# Designing an antibody Fv against Protein yippee-like

The target is Protein yippee-like from Trichosporonaceae: MGRSFRVYLAGEAVFLCRKCGNHLAVHENVESKSFHGQHGKAYLVQHVVNTYTSAKAEDREMRTGVHTVRDLYCQVCHTCVGWKYDYAYTLAEKYKEGKFILERELITERADTRRDFGKPRIDEVVVSRL

The starting Fv, its heavy and light chains each numbered sequentially: VH: EVQLLESGGGLVQPGGSLRLSCAASGLTFSYYDMTWVRQAPGKGLEWVSGIKSNKSSTYYADSVKGRFTISRDNSKNTLYLQMNSLRAEDTAVYYCAKENFFYDYIEYWGQGTLVTVSS VL: DIQMTQSPSSLSASVGDRVTITCRSSQGIYNDLAWYQQKPEKAPQSLIYAASTLESGVPSRFSGSGSGTDFTLTISNLQPEDFATYYCQQYDIPPYTFGGGTKVEIK

Predicted complex (target, then binder):
């Protein structure tokens, strides 16, 4: 059995990967729900867990100007769930640097009892309240 | 079980003021955005005001902007609506409403409290 | 503000009928559209969210469709408990405006 650590976020207000139910963020880390991605609303979050970013950053034109970003992936199922802001070219947008976007269409909530994602093995879980 | 219970409605003269309260139970109140919706007798629903869970933003319909103030006390699990400069057209049942955490639609409604503005 | 135009304002139907209610927004709202059911003297209840997703406990004879600006609520095999007033609401941009409502009456 390969060794991997997945953070299990406690509480009812947790964002999950829509595809596999992997935990991504807690409510307390959401800075803004007023962002938009390709297909709808997106959430600006200060911290994420159980993710990795693309190896190369790229410049991307956005509504508020050009930003240097990396795509953000679920570490379990490897689907893209949003992006990370590496750099903002305008002073007004600098507050985004080091923060993450989770696209609403790519995530879901813990309390969604209509979805069954299966549980990770107990020896692969670290509990955190973040 | 989520419960939302409005209070503070009643009869008030035009130009008067009234403060509505909504007591919430069965939820972690500080996690949820909250809203007020009203319904005039025999009429449709009108969105009145909303407030984010961390109180960072408040929103108002144009019909009440400048006259109504939404607020919340997360330590008391209570939502408020201060209504000033009341007019006859403000006569309605006022519903306290809890937004869904993820989607922002109204997941739970209170029973409503009647406000009547009449001389 | 986003205007929500709902039609018809009322309709009469018989048990077993299929009824269709439409809702149009004045600008694109993605799928940020909810439907509510309200019976006389009662608070509204959530029926559908995200344009097409049924709220828990809602019978499968209810369905929602649409995206962007044009949305539809369909009730198949209308039942006695379905005679009520139905409202759409957009929740993309505050103020989260409602449609004018559709009263579904027994024929």
């Amino acid at each position: 059995m390969g060794r991997s650590f997945r953070v299990y976020l406690a509480g009812e207000a947790v964002f999950l990967c829509r595809k596999c139910g992997n935990h991504l963020a807690v409510h307390e880390n959401v800075e803004s729900k007023s962002f938009h991605g390709q297909h709808g609303k997106a959430y600006l979050v200060q911290h994420v867990v159980n993710t990795y970013t693309s190896a190369k950053a790229e410049d991307r034109e956005m509504r508020t100007g050009v930003h240097t970003v990396r795509d953000l992936y679920c570490q379990v199922c490897h689907t893209c769930v949003g992006w990370k802001y590496d750099y903002a070219y305008t002073l007004a947008e600098k507050y985004k640097e080091g923060k993450f976007i989770l696209e609403r269409e790519l995530i879901t909530e813990r309390a969604d009892t209509r979805r069954d994602f299966g549980k990770p093995r107990i020896d692969e879980v670290v509990v955190s309240r973040l | 079980e989520v419960q939302l219970l409005e209070s503070g409605g009643g009869l008030v003269q035009p130009g008067g003021s009234l403060r509505l309260s909504c007591a919430a139970s069965g939820l972690t109140f500080s996690y949820y955005d909250m809203t007020w919706v009203r319904q005039a007798p025999g009429k449709g629903l009108e969105w009145v005001s909303g407030i984010k869970s961390n109180k960072s933003s408040t929103y108002y319909a144009d019909s009440v902007k400048g006259r109504f103030t939404i607020s919340r006390d997360n330590s008391k699990n209570t939502l408020y609506l201060q209504m000033n400069s009341l007019r006859a057209e403000d006569t309605a049942v006022y519903y306290c409403a809890k937004e869904n955490f993820f989607y922002d639609y109204i997941e739970y409604w209170g029973q409503g409290t009647l406000v009547t503005v009449s001389s | 503000d986003i205007q929500m135009t709902q039609s018809p304002s009322s309709l009469s139907a018989s048990v077993g009928d299929r009824v269709t209610i439409t809702c149009r927004s004045s600008q694109g709202i993605y799928n940020d559209l909810a439907w509510y059911q309200q019976k006389p003297e009662k608070a509204p209840q959530s029926l559908i969210y995200a344009a097409s997703t049924l709220e828990s406990g809602v019978p499968s004879r209810f369905s929602g469709s649409g995206s962007g600006t044009d949305f539809t609520l369909t009730i198949s095999n209308l039942q006695p408990e379905d005679f009520a007033t139905y409202y759409c609401q957009q929740y993309d941009i505050p103020p989260y405006t409602f449609g004018g409502g559709t009263k579904v009456e027994i024929k």

All structures and binding effects described here are model predictions, and none is an experimental finding.

1. What happens when the starting design, our first reference, receives heavy T28L, heavy S53P and light D32G? Heavy T28 hydrogen-bonds to target E12, heavy S53 grazes target H27, and light D32 forms a salt bridge with target R104. Result: The candidate ranks far worse and cannot be placed reliably on the target. Losing two polar links may contribute, as may proline's constraint on the loop, but their effects cannot be separated.

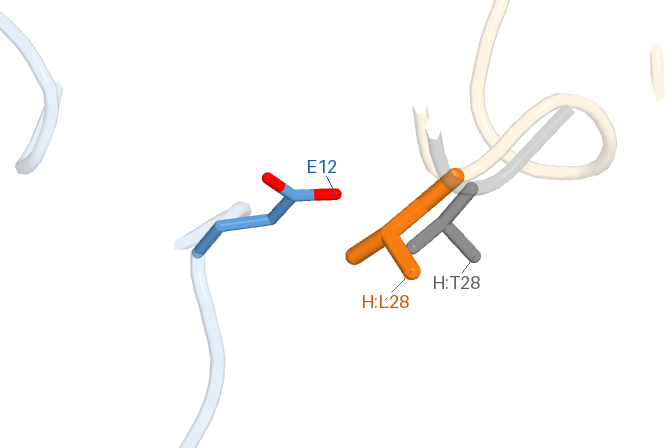
Heavy T28L is overlaid on the reference pose near target E12, with the old side chain gray, the new one orange and the target residue blue. Throughout, dashed lines are the polar contacts of just the one model drawn; some don't hold up in repeat predictions, and the text doesn't count them.

2. How do heavy T28N, K52L and F102E fare? Heavy T28 bonds to target E12, heavy K52 has no stable partner, and heavy F102 nestles among target F15, Y43, R104, I107, T108 and E109. Result: Predicted affinity is lower. Heavy N28 only skims target E12, while heavy L52 gains contact with target V30, E31 and K33. Heavy E102 keeps a backbone bond to target Y43 and pairs with target R18, but sits near the like-charged target E109. Putting a charge in this largely hydrophobic site is a plausible cost.

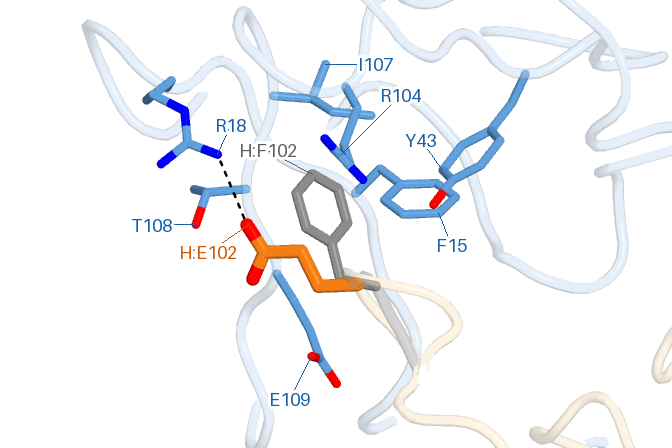
Heavy F102E is shown among target F15, R18, Y43, R104, I107, T108 and E109.

3. What about heavy S56G, heavy Y103D and light P94G? Only heavy Y103 has a consistent contact, lying against target R104. Result: The combination underperforms in silico. Heavy D103 forms salt bridges with target K41 and R104, but the Fv shifts, breaking the links from light D32 to target R104 and from light Y91 to target K41. The new charge may compete with the light chain for its partners, and the glycines may loosen the loops.

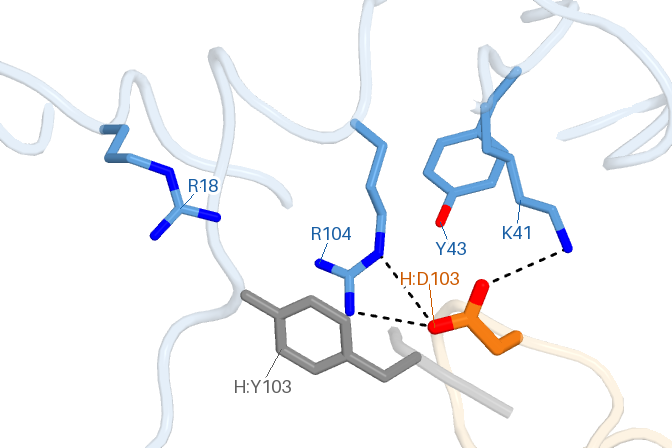
Heavy Y103D is shown with target R18, K41, Y43 and R104.

4. What follows from heavy K55G and N100H? Heavy K55 makes no lasting contact, and heavy N100 just reaches target E109. Result: The pair is predicted to diminish binding, and no dependable bound arrangement emerges. The sparse original contacts do not explain why.

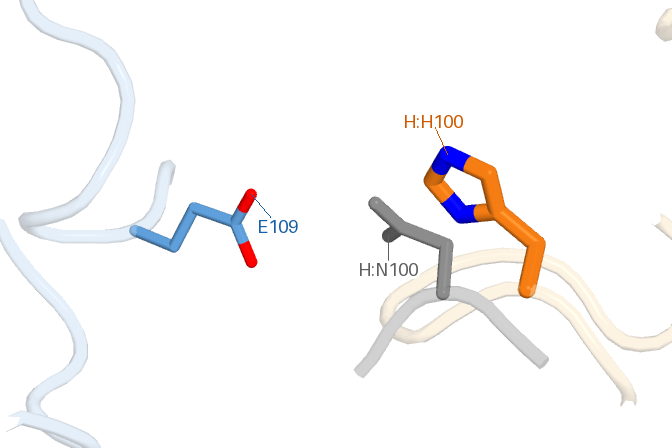
Heavy N100H is shown beside target E109.

5. How does light Y91G compare? Light Y91 hydrogen-bonds through its backbone to target K41. Result: The mutation is predicted to be tolerated, with essentially no change, so the starting design remains the reference. Glycine makes the same bond, which probably explains why the ring can be spared.

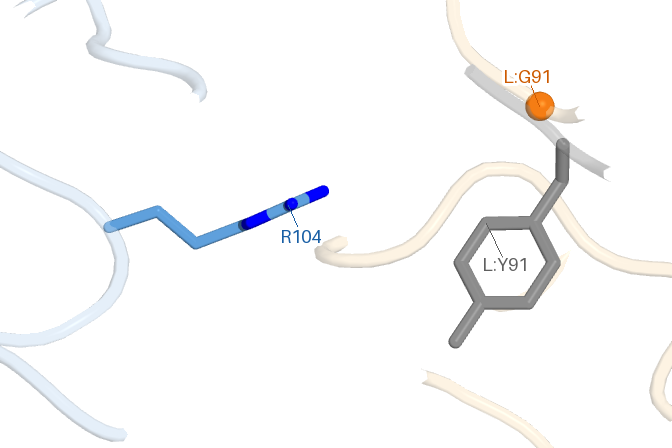
Light Y91G is shown with target R104.

6. What should we expect from heavy N54Y, heavy K55S and light P94E? None of the original residues engages the target consistently. Result: The set is predicted to boost binding and becomes the reference. Heavy Y54 lies along target E31, S32 and K33, and light Y96 gains a hydrogen bond to target K41. Heavy S55 and light E94 find no firm partners. A broad ring covering the target loop is the likeliest reason, although this candidate does not isolate it.

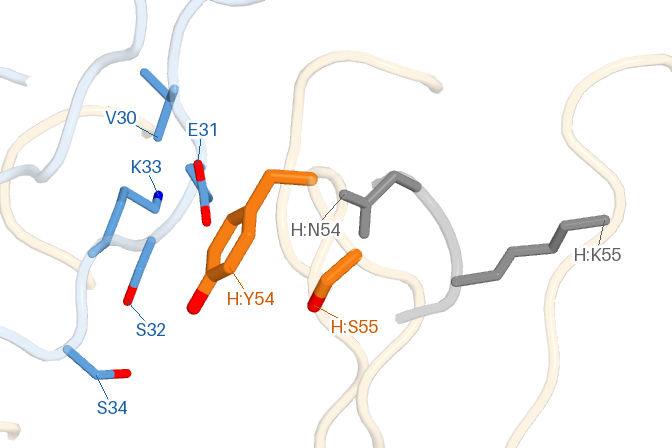
Heavy N54Y and K55S are shown by target V30 through S34.

7. What does heavy K52Y do on this background? The lysine has no settled contact with the target. Result: Predicted affinity is much higher, and the mutation is carried forward. Heavy Y52 rests against target E31, S32 and K33 and hydrogen-bonds to the target K33 backbone. The Fv shifts, bringing heavy Y32 onto target E12 and A13, while heavy Y54 cedes some contacts and heavy F101 loses its backbone bond to target K33. The benefit seems to combine local fit with better seating of a neighboring loop.

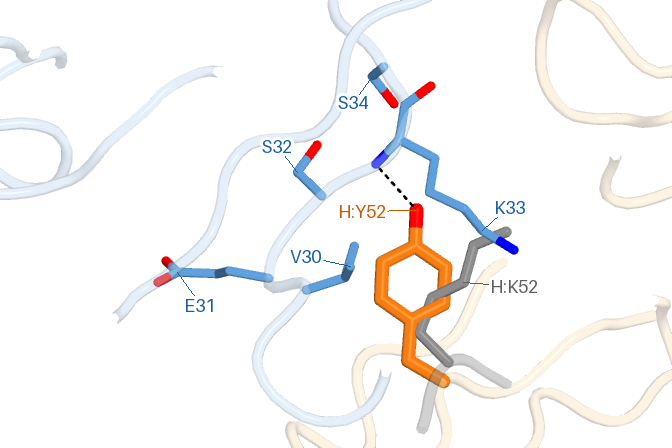
Heavy K52Y is shown by target V30 through S34, with the previous binder overlaid on the new pose.

8. Where do heavy Y32V and N100V lead? Heavy Y32 covers target E12 and A13 and hydrogen-bonds to that glutamate, while heavy N100 brushes target E109. Result: The pair is predicted to be severely damaging. Heavy V32 loses touch with the target, heavy V100 remains marginal, and heavy F101 comes away from target A13 and V14. Valine lacks tyrosine's reach and hydroxyl, making heavy position 32 the stronger suspect.

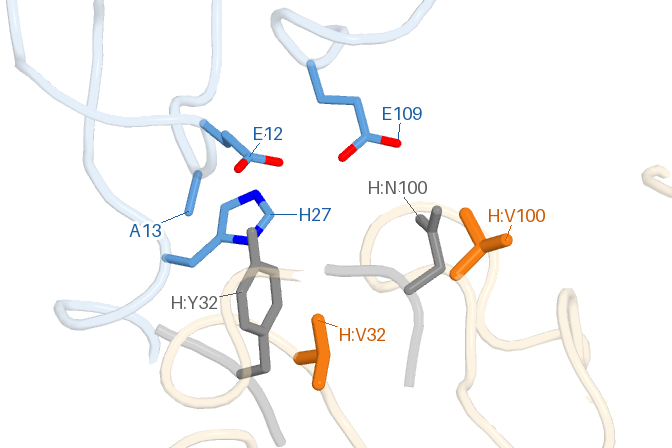
Heavy Y32V and N100V are shown with target E12, A13, H27 and E109.

9. And if the mutations are heavy Y32D, heavy Y103H and light D92G? Heavy Y32 engages target E12 and A13, heavy Y103 lightly meets target Y43, R104 and E109, and light D92 leans on and hydrogen-bonds to target H36. Result: This candidate ranks worse. Heavy D32 holds no contact, heavy H103 stays peripheral, and light G92 reaches target H36 only through a backbone bond. The missing ring at heavy position 32 may again matter, and aspartate is an unlikely partner for target E12.

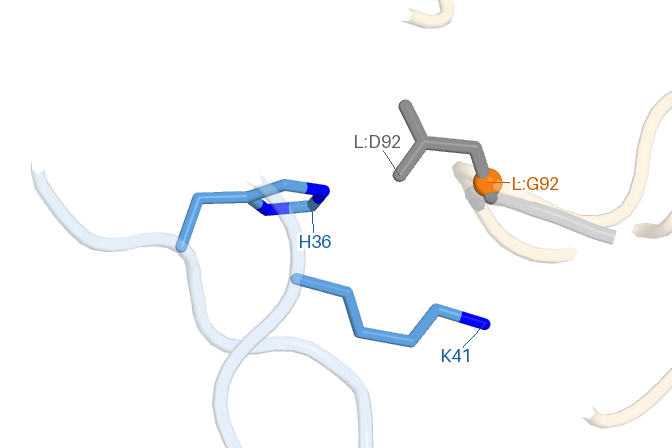
Light D92G is shown with target H36 and K41.

10. What is the effect of heavy Y52E alone? The tyrosine spans target E31 to K33 and bonds to the backbone there. Result: Predicted affinity is far lower. Heavy E52 hydrogen-bonds to target S34, but the ring's contacts vanish and heavy Y32 releases target E12 and A13. This supports the idea that heavy Y52 helps seat the Fv. A negative charge may also be unwelcome near target E31.

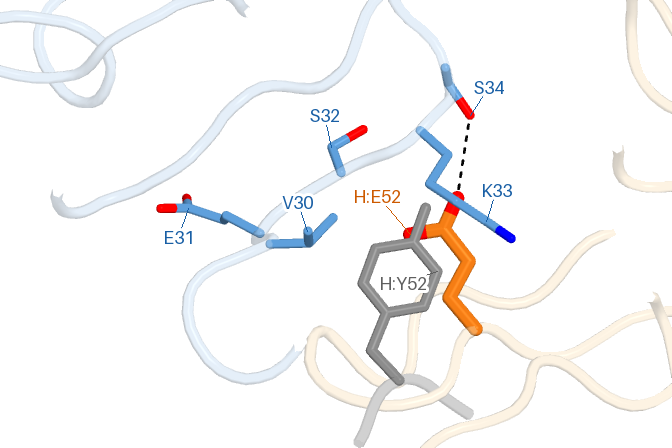
Heavy Y52E is shown by target V30 through S34.

11. How does heavy Y52E behave alongside heavy Y31Q and light D32Q? In the reference, heavy Y52 lines target E31 to K33, heavy Y31 contacts target E12, A13, H27, E28 and R129, and light D32 pairs with target R104. Result: The candidate underperforms badly in silico, and its position on the target is uncertain. Heavy Y52E alone already carries a large predicted penalty, so the cost of the other two mutations is unknown.

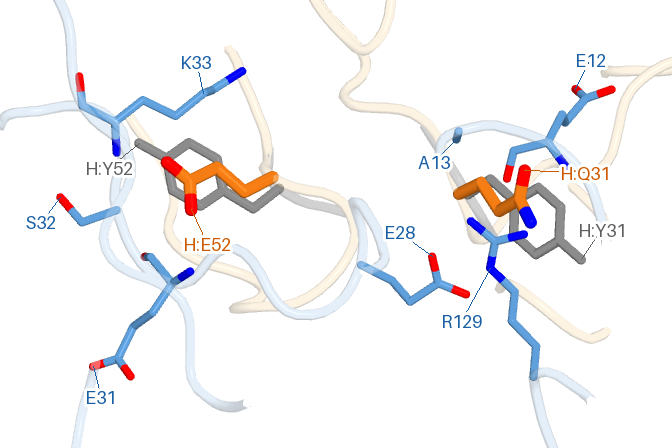
Heavy Y52E and Y31Q are overlaid on the reference pose with target E12, A13, E28, E31, S32, K33 and R129.

12. What comes of heavy S55K and light E94P, which restore two starting residues? Heavy S55 has no regular partner, and light E94 grazes target K33 and S34. Result: The pair is predicted to be advantageous and becomes the reference. Neither restored residue adds a contact. Instead, heavy S53 meets target E28, and heavy Y54 reaches target N29 and hydrogen-bonds to target E31. Heavy Y52 gives up target S32 and its bond to target K33, so that bond appears dispensable. The gain is probably indirect, perhaps through loop shape, and could come from either mutation.

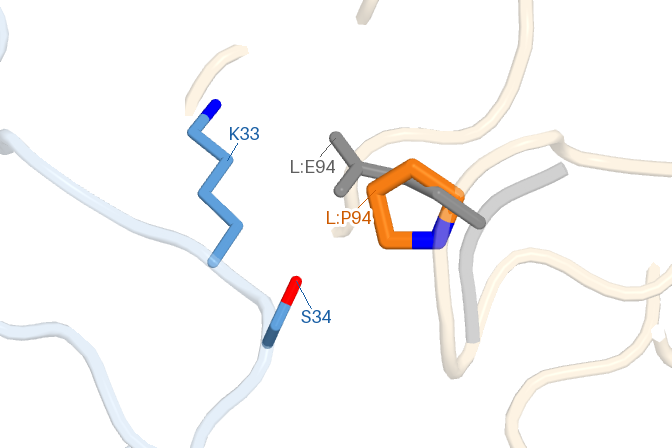
Light E94P is shown with target K33 and S34.

13. What difference does heavy Y103W make? Heavy Y103 now hydrogen-bonds through its backbone to target R104. Result: Predicted affinity is about level, and the reference stays. Tryptophan keeps that bond, lies against target R104 and adds a hydrogen bond to target E109. The contacts do not reveal why these additions bring no gain.

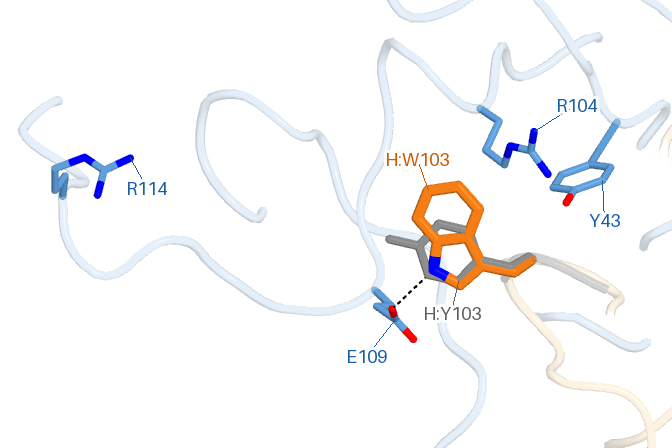
Heavy Y103W is shown with target Y43, R104, E109 and R114.

14. How do heavy S53I, heavy D104P and light P94N play out? Heavy S53 touches target E28, and light P94 skims target K33 and S34. Heavy D104 forms salt bridges with target K33 and K41 and hydrogen-bonds to target Y43. Result: The set is predicted to diminish binding sharply. Heavy I53 contacts target H27 and E28, light N94 has no stable partner, and heavy P104 merely rests against target K33. Heavy Y31 and Y32 also lose contacts. Removing the carboxylate between two lysines is a likely cause, though it is not tested alone.

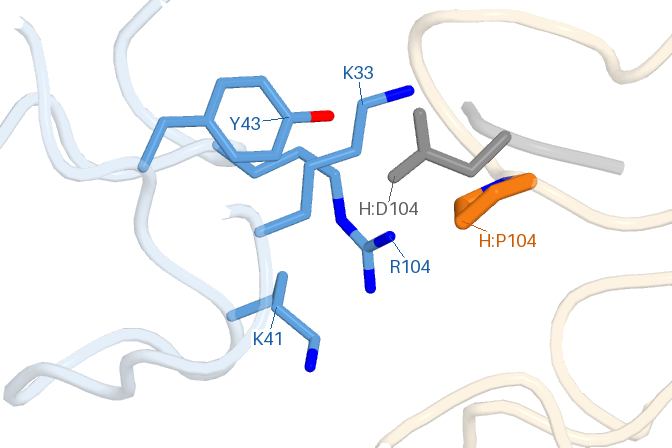
Heavy D104P is shown with target K33, K41, Y43 and R104.

The best design overall is candidate 12, which differs from the start only by heavy K52Y and N54Y. It ranks far better than the start, and its interface is predicted with confidence.

Its sequence is: VH: EVQLLESGGGLVQPGGSLRLSCAASGLTFSYYDMTWVRQAPGKGLEWVSGIYSYKSSTYYADSVKGRFTISRDNSKNTLYLQMNSLRAEDTAVYYCAKENFFYDYIEYWGQGTLVTVSS VL: DIQMTQSPSSLSASVGDRVTITCRSSQGIYNDLAWYQQKPEKAPQSLIYAASTLESGVPSRFSGSGSGTDFTLTISNLQPEDFATYYCQQYDIPPYTFGGGTKVEIK

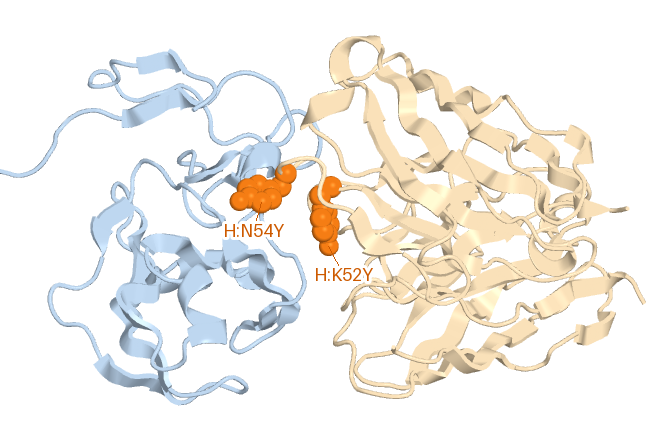
The whole final complex is shown with the target pale blue, the binder pale orange, and heavy K52Y and N54Y as orange spheres.

What, then, does this target want from a binder? The predictions favor tyrosines at heavy positions 52 and 54, beside the target stretch from E28 to K33. The evidence is clearest for heavy Y52, which is tested by single mutations, although heavy Y54 makes the broader contacts in the final model. Further aromatic rings carry the adjoining surface: heavy Y31 and Y32 over target E12 and A13, and heavy F101 and F102 around target F15.

The target's basic residues are best matched, in these models, by the acids already in place: heavy D104 for target K33 and K41, and light D32 for target R104. Light Y30, D92 and I93 cover target H36. There is some latitude at light position 91, which tolerates glycine, and heavy position 103, which tolerates tryptophan, both being sites that bond through the backbone.

The predictions disfavor glutamate at heavy position 52. With less certainty, because the mutations come in groups, they also argue against shrinking heavy Y32, placing acids at heavy positions 32, 102 or 103, and removing the established salt bridges. Overall they favor added aromatic coverage near target E31 that leaves those charge pairs intact.